# Reshaping a minibinder against a Porphyromonas sigma subunit

The surface this binder covers is mostly helical, with hydrophobic patches set among charged side chains. It belongs to an RNA polymerase sigma subunit from Porphyromonas, and the sequence here may represent just one domain.

The target: MDPVNSEQIIASLLGSDPEKAFQQIYELYARRLLGVAFRYVGDREVAKDLFQEAICKAYKARNTFKYQREGSLIAWLKRIMINECINHLKSFHVRMVDRYDEEQQRAEEVPQDEEVGWLAQLDNDLLMEMIAGLPDGYRVVLNMYVIEGFSHKEIAARLGIKERSSSSQYHRAKLELKRRIEQWIKEQE

The starting 66-residue minibinder: SSILSKETREKIVKENEEKYPEVDKELNEVRKDKDFLSGEAKLREIFKLEDELMGLHVQIVVLKPN

Backbone model:
Amino acid sequence: MDPVNSEQIIASLLGSDPEKAFQQIYELYARRLLGVAFRYVGDREVAKDLFQEAICKAYKARNTFKYQREGSLIAWLKRIMINECINHLKSFHVRMVDRYDEEQQRAEEVPQDEEVGWLAQLDNDLLMEMIAGLPDGYRVVLNMYVIEGFSHKEIAARLGIKERSSSSQYHRAKLELKRRIEQWIKEQE
Amino acid sequence: SSILSKETREKIVKENEEKYPEVDKELNEVRKDKDFLSGEAKLREIFKLEDELMGLHVQIVVLKPN
């Protein structure tokens, strides 16, 4: 009779002992939130920076959180995290030019030495690395459309781009990810 | 342009589509479990299964012809 205690206890602490509440948030959710950030921004150091910003915003907004059930807290934290990532990526035209050279080098680095156990099938860690290795414009639209379930209209509004641009970027993201998955599958033969 | 044959892609998609409801069922069972997993261990299992569902979904969407 324990499992809901973690979030319910943390929720009760948000008002009375917020430092302890956020210690427990770090222990339970830091790896999860960093993983979300990484598949959006494709860079571990940028993901760490955005995680710290998201935690700071969550701390400042802690009195707006309303616990309803198990999972409410992580959902609220993920929403803040994703918003930080999207806001970061809004200026990706300028940053895409700078990141294009870095993304080409990074896209060639598949972590193959470390994945002895994955040789039989594509595991989730490798798939997330493939997503993180996509060019910024492709990566953000794929995350928002496929994983989060935003419509192209919503993506266009959030990123400040045209709806057709969101659709075109999604199509290109899908083709590039398909190519990487199929290449990996073929290499397992 | 595809490296894999249509038949192979359709087979992979079908396998993922068959696995998706099995993983989803397991996730629901873990979420409802009050006796066998505790706190952090339960969260790790939930996150693992959620990530597996995400991976299955992404592969289905990406490999399935429209």

The binder's second helix runs from target Tyr29 and Arg32, past Asn124 and Leu127, to Leu177 and Ile181. Its N-terminal loop lies against target Glu182.

All structures and binding effects described here come from a structure prediction model, not from experiments. Each step makes one or more replacements in the current lead, the best design so far.

## p.Ser2Asp

What happens when Ser2, in the binder's N-terminal loop, becomes aspartate? Predicted binding is far weaker. The serine hydrogen-bonds to target Glu182, whereas the variant cannot be placed reliably. Repulsion between neighbouring carboxylates is a plausible cause.

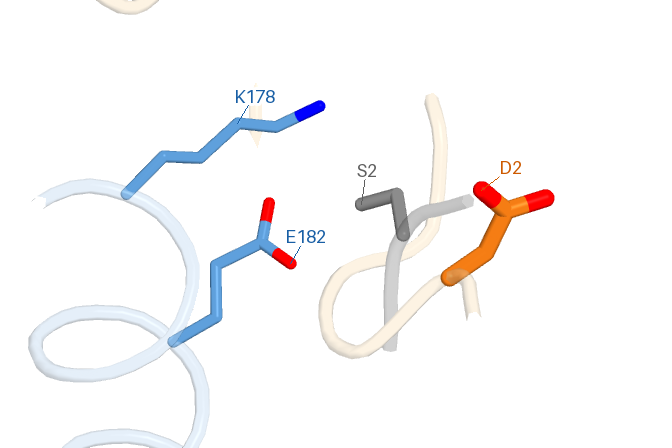
p.Ser2Asp overlaid on the earlier pose, with the old side chain gray, the new one orange, and target Lys178 and Glu182 blue. In every panel, a dashed line is a polar contact in that particular model; the text follows the consensus of the predictions, so the two can differ.

## p.Lys34Asp

Does reversing the charge of binder Lys34 matter? Predicted affinity is essentially unchanged, so the starting design stays. Neither residue makes lasting contact from this loop between the helices. Elsewhere, binder Phe47 picks up target Ile74 while binder Leu43 loses target Leu28.

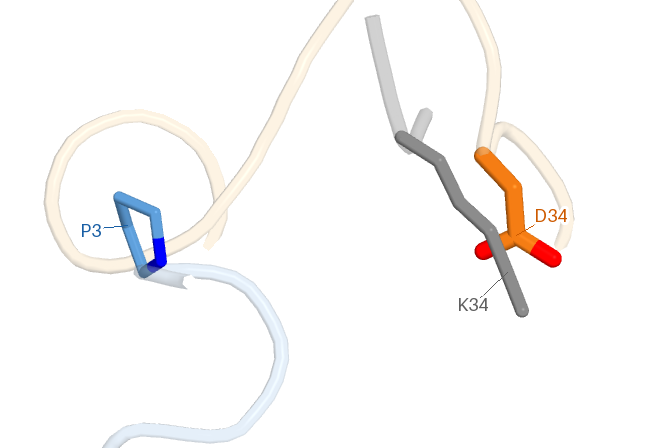
p.Lys34Asp, shown with target Pro3.

## p.Gly55Val

How does valine fare in place of Gly55, in the binder's second helix? The modelled interaction gets much weaker. Glycine only grazes target Asn124 and Leu127, and with valine no convincing complex forms. A branched side chain may be hard to accommodate as this version of the helix sits.

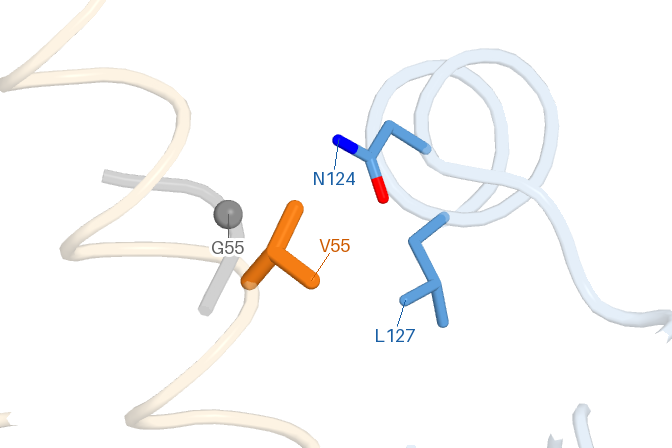
p.Gly55Val beside target Asn124 and Leu127.

## p.Ile3Gln/p.Ser38Lys/p.Leu63Met

What if the binder takes Gln3, Lys38 and Met63 together? It is expected to be a much weaker binder, with no dependable placement. In the current lead, loop residue Ile3 rests against target Glu182, Gln183 and Lys186, helical Leu63 meets target Ile181, and loop residue Ser38 has no regular partner. Disturbed hydrophobic packing could explain the loss, but no single replacement can be blamed.

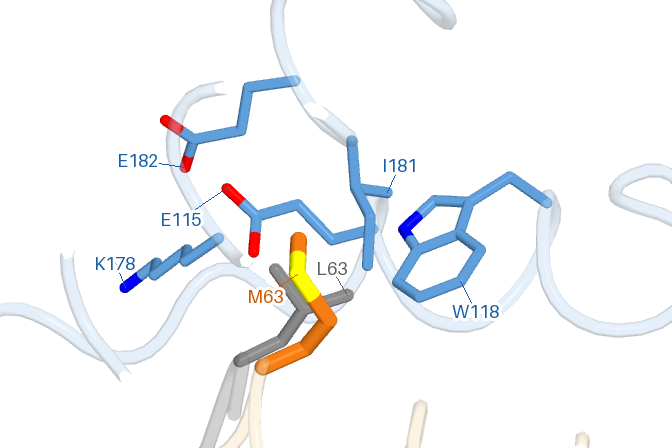
p.Leu63Met with target residues including Trp118, Lys178 and Ile181.

## p.Lys34Asp/p.Gln59Val/p.Val62Ile

How does Asp34 do alongside Val59 and Ile62 in the binder's second helix? Predicted binding is stronger, and this becomes the current lead.

Where Val62 touches target Leu177 and Lys178, the longer isoleucine also reaches Lys174 and Ile181. Binder Val61 and Lys64 gain backbone hydrogen bonds to target Lys174. Val59 only brushes target Leu122, against which the glutamine rested, and Asp34 stays uninvolved. Fuller packing by Ile62 is an appealing explanation, although the replacements arrive together and all are carried forward.

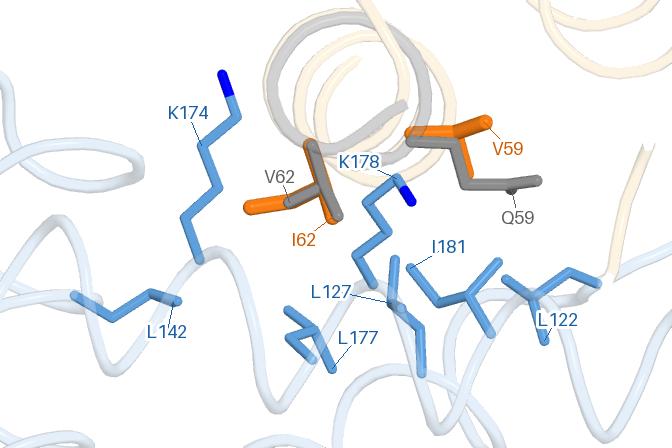
p.Val62Ile and p.Gln59Val with target residues including Leu122, Lys174, Leu177 and Ile181.

## p.Ile62Lys

What does lysine do at binder position 62? Predicted affinity is far lower. The isoleucine's packing against target Lys174, Leu177, Lys178 and Ile181 disappears, and the binder adopts a different pose. A positive charge probably suits neither the hydrophobic patch nor its flanking lysines.

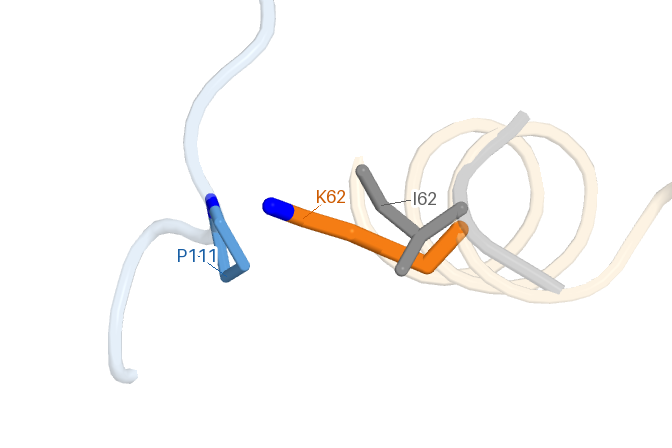
p.Ile62Lys with target Pro111, the old binder overlaid on the new pose.

## p.Asn28Asp/p.Met54Gln/p.Ile62Val

What follows from giving the binder Asp28 and Gln54 while restoring Val62? The modelled interaction gets far weaker. The binder shifts, and its Val61 leaves target Val146. In the second helix, Gln54 keeps methionine's contact with target Ile147 but not Met128, while Val62 falls short of target Lys174 and Ile181. Position 28, in the first helix, has no stable partner either way. Thinner packing may contribute, but this step cannot separate the causes.

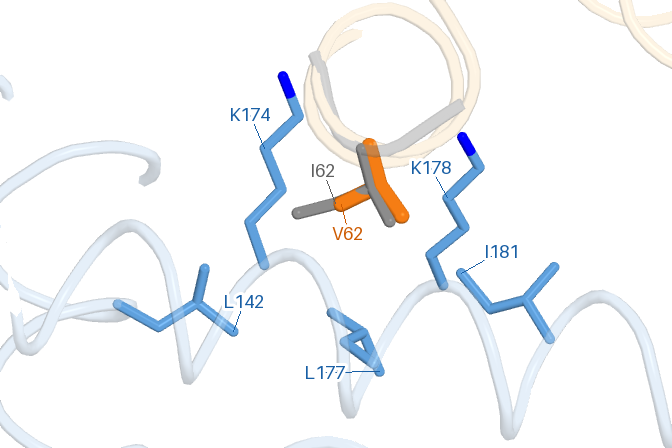
p.Ile62Val among target Leu142, Lys174, Leu177, Lys178 and Ile181.

## p.Asn66Gln

Does lengthening the binder's C-terminal asparagine to glutamine change anything? Predicted binding is about the same, and the replacement is not kept. A hydrogen bond to target Lys174 fades to a glancing touch. Meanwhile, binder Lys42 and Ile46 meet target Glu70, and binder Glu50 forms a salt bridge with target Lys78, perhaps compensating.

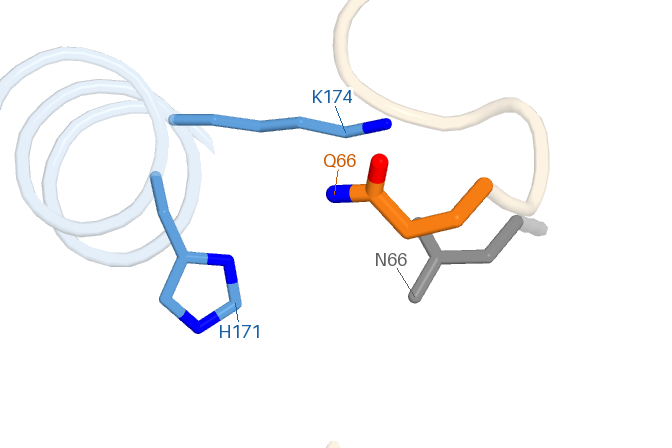
p.Asn66Gln near target His171 and Lys174.

## p.Arg9Pro/p.Glu50Gln/p.Leu63Arg

How do Pro9, Gln50 and Arg63 work in the binder's helices? Predicted affinity is much lower, and no trustworthy pose emerges. Arg9 sits near the like-charged target Lys178, but proline risks distorting the first helix. Glutamine cannot preserve Glu50's salt bridge with target Arg32, and arginine puts a charge where leucine was. Any of these could be responsible.

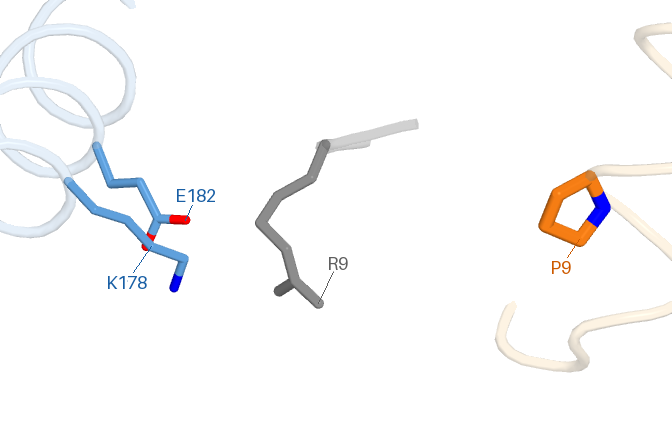
p.Arg9Pro overlaid on the earlier pose, with target Lys178 and Glu182.

## p.Ser38Phe

What about phenylalanine at Ser38, in the binder's middle loop? The variant is expected to be a far weaker binder. Its position on the target becomes uncertain, although serine has no persistent contact to lose. The contacts do not explain this result.

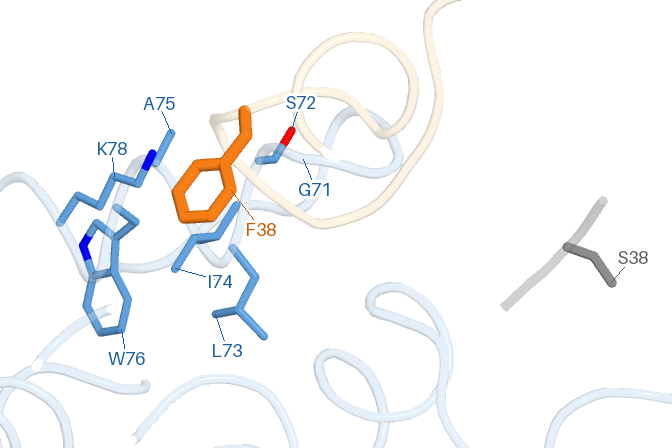
p.Ser38Phe overlaid on the earlier pose, with target Gly71 through Trp76 and Lys78.

## p.Asp33Ser/p.Gly55Ser/p.Ile62Val

What do serines at binder positions 33 and 55 do together with Val62? The modelled interaction holds roughly steady, and the current lead stays. Ser55 hydrogen-bonds to target Asn124, Val62 gives up target Lys174 and Ile181, and loop position 33 remains without a steady partner. The new bond may offset the lost packing.

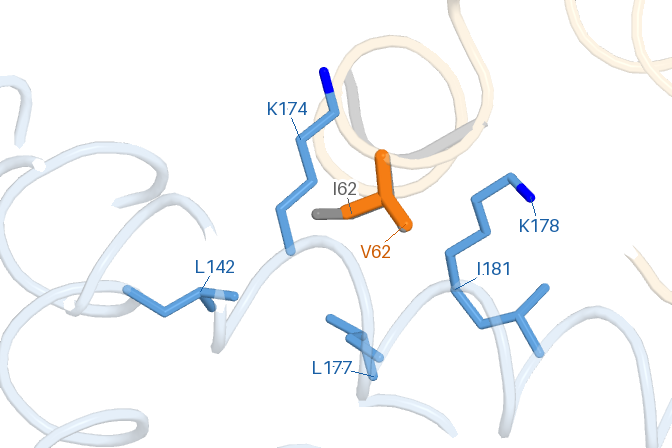
p.Ile62Val with target residues including Lys174, Leu177, Lys178 and Ile181.

## p.Ile62Trp

How does tryptophan compare with the binder's Ile62? Predicted binding is much weaker. Isoleucine nestles among target Lys174, Leu177, Lys178 and Ile181, whereas the variant finds no reliable fit. The rigid rings are probably too large for this patch.

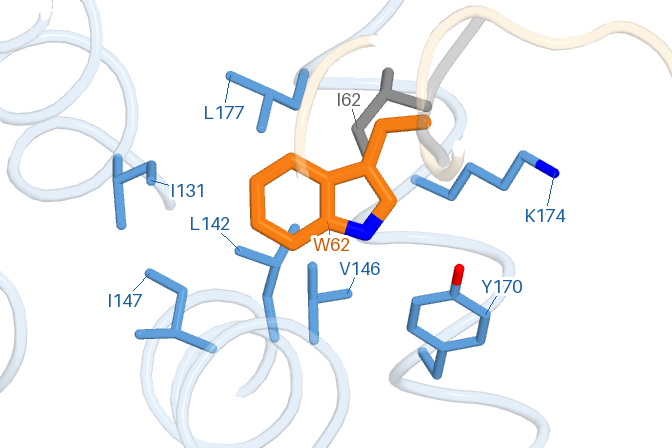
p.Ile62Trp overlaid on the earlier pose, with target residues including Leu142, Val146, Tyr170 and Leu177.

## p.His57Glu

What happens when glutamate replaces His57 in the binder's second helix? Predicted affinity is far lower. Histidine lies against target Val146 and hydrogen-bonds to its backbone, while glutamate scarcely reaches it. Glutamate offers neither a flat ring nor, normally, a side-chain hydrogen-bond donor, which may explain the loss.

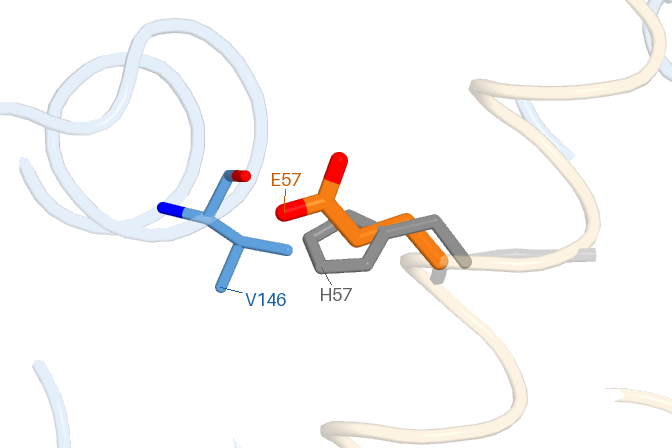
p.His57Glu beside target Val146.

## p.Ser2Thr/p.Ile3Pro/p.Glu50Arg

Where do Thr2, Pro3 and Arg50 take the binder? The modelled interaction gets much weaker, leaving no credible arrangement. In the current lead, Ser2 hydrogen-bonds to target Lys178 and Glu182, Ile3 makes a backbone hydrogen bond to Glu182, and Glu50 pairs with target Arg32. Proline lacks a backbone NH and arginine could repel Arg32, but their effects are not separated here.

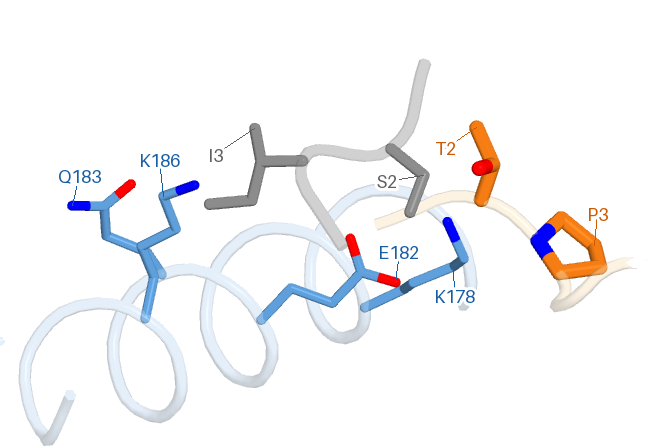
p.Ile3Pro and p.Ser2Thr overlaid on the earlier pose, with target Lys178, Glu182, Gln183 and Lys186.

## p.Met54Gln

What does glutamine at binder position 54 do alone? Predicted binding is stronger, making this the current lead.

Gln54 retains methionine's contact with target Met128, loses Ile147 and adds a hydrogen bond to Asn124. Binder Gly55 gains a backbone hydrogen bond to that same asparagine, and binder Val59 settles against target Leu127. These gains apparently outweigh binder Val58 leaving target Ile147 and binder Asp51 approaching the like-charged target Asp125. The earlier loss involving Gln54 therefore seems to depend on its companion replacements.

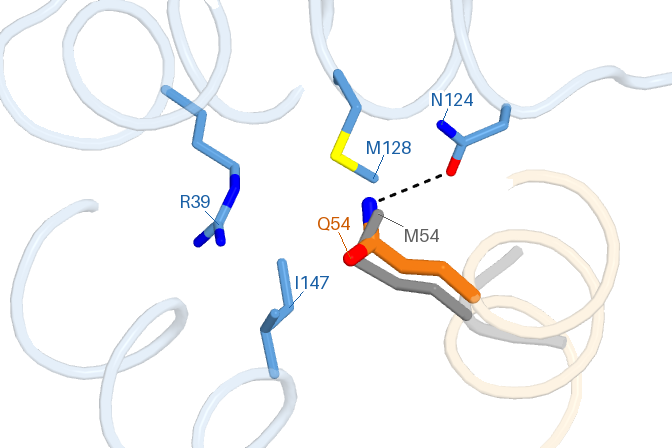
p.Met54Gln with target Arg39, Asn124, Met128 and Ile147.

## p.Gly55Val alongside Gln54

How does Val55 fare in this version of the binder? Predicted affinity is about the same, so glycine stays. Valine exchanges the backbone hydrogen bond to target Asn124 for packing against Leu122, Asp123, Asn124 and Leu127, while binder Val59 loses target Leu127. The same replacement is very costly in the starting design, suggesting that the room here depends on the surrounding residues.

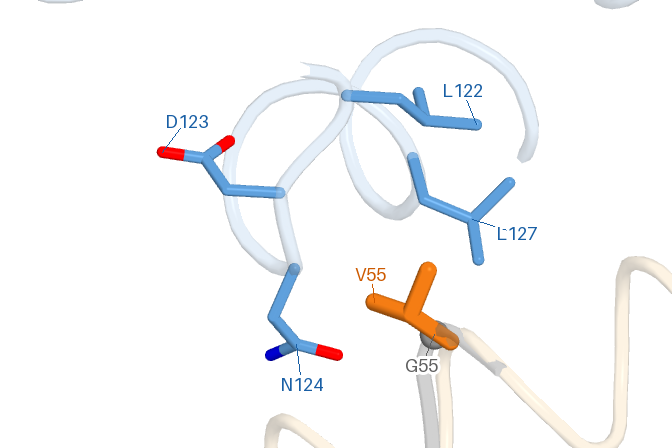
p.Gly55Val among target Leu122, Asp123, Asn124 and Leu127.

## The design with p.Lys34Asp/p.Met54Gln/p.Gln59Val/p.Val62Ile

The best design overall carries these replacements. It is expected to be a far stronger binder than the start, and its interface is predicted with confidence.

Its sequence: SSILSKETREKIVKENEEKYPEVDKELNEVRKDDDFLSGEAKLREIFKLEDELQGLHVVIVILKPN

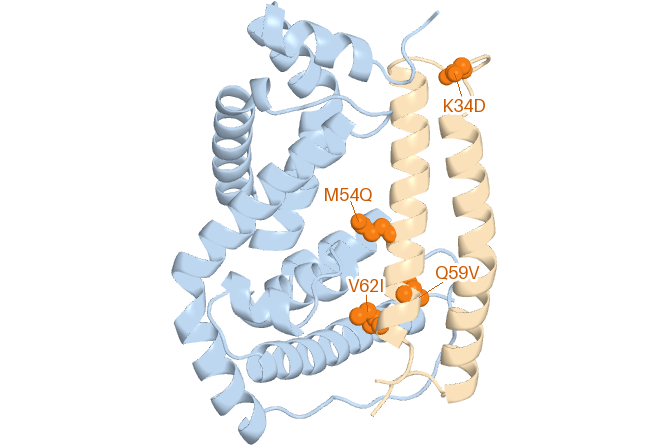
The whole final complex, with the target pale blue, the binder pale orange and the side chains that differ from the start as orange spheres.

## What this target wants from a binder

The predictions favor a medium-sized, branched hydrophobic residue at binder position 62, against target Lys174, Leu177, Lys178 and Ile181. Isoleucine covers more of this patch than valine does. Earlier in the helix, they favor Gln54 hydrogen-bonding to target Asn124 and His57 engaging target Val146.

The best model also places binder Val58 and Val59 against target Leu127, binder Leu43 and Phe47 against target Tyr29, and the binder's acidic Glu50 and Asp51 opposite target Arg32. Binder Ser2, Ile3 and Leu4 hold target Glu182 through side-chain and backbone hydrogen bonds.

The predictions argue against giving the binder lysine or tryptophan at 62, aspartate at 2, glutamate at 57 or phenylalanine at 38. Changes at 54 and 55 are best judged in context, because their modelled effects depend on the rest of the design.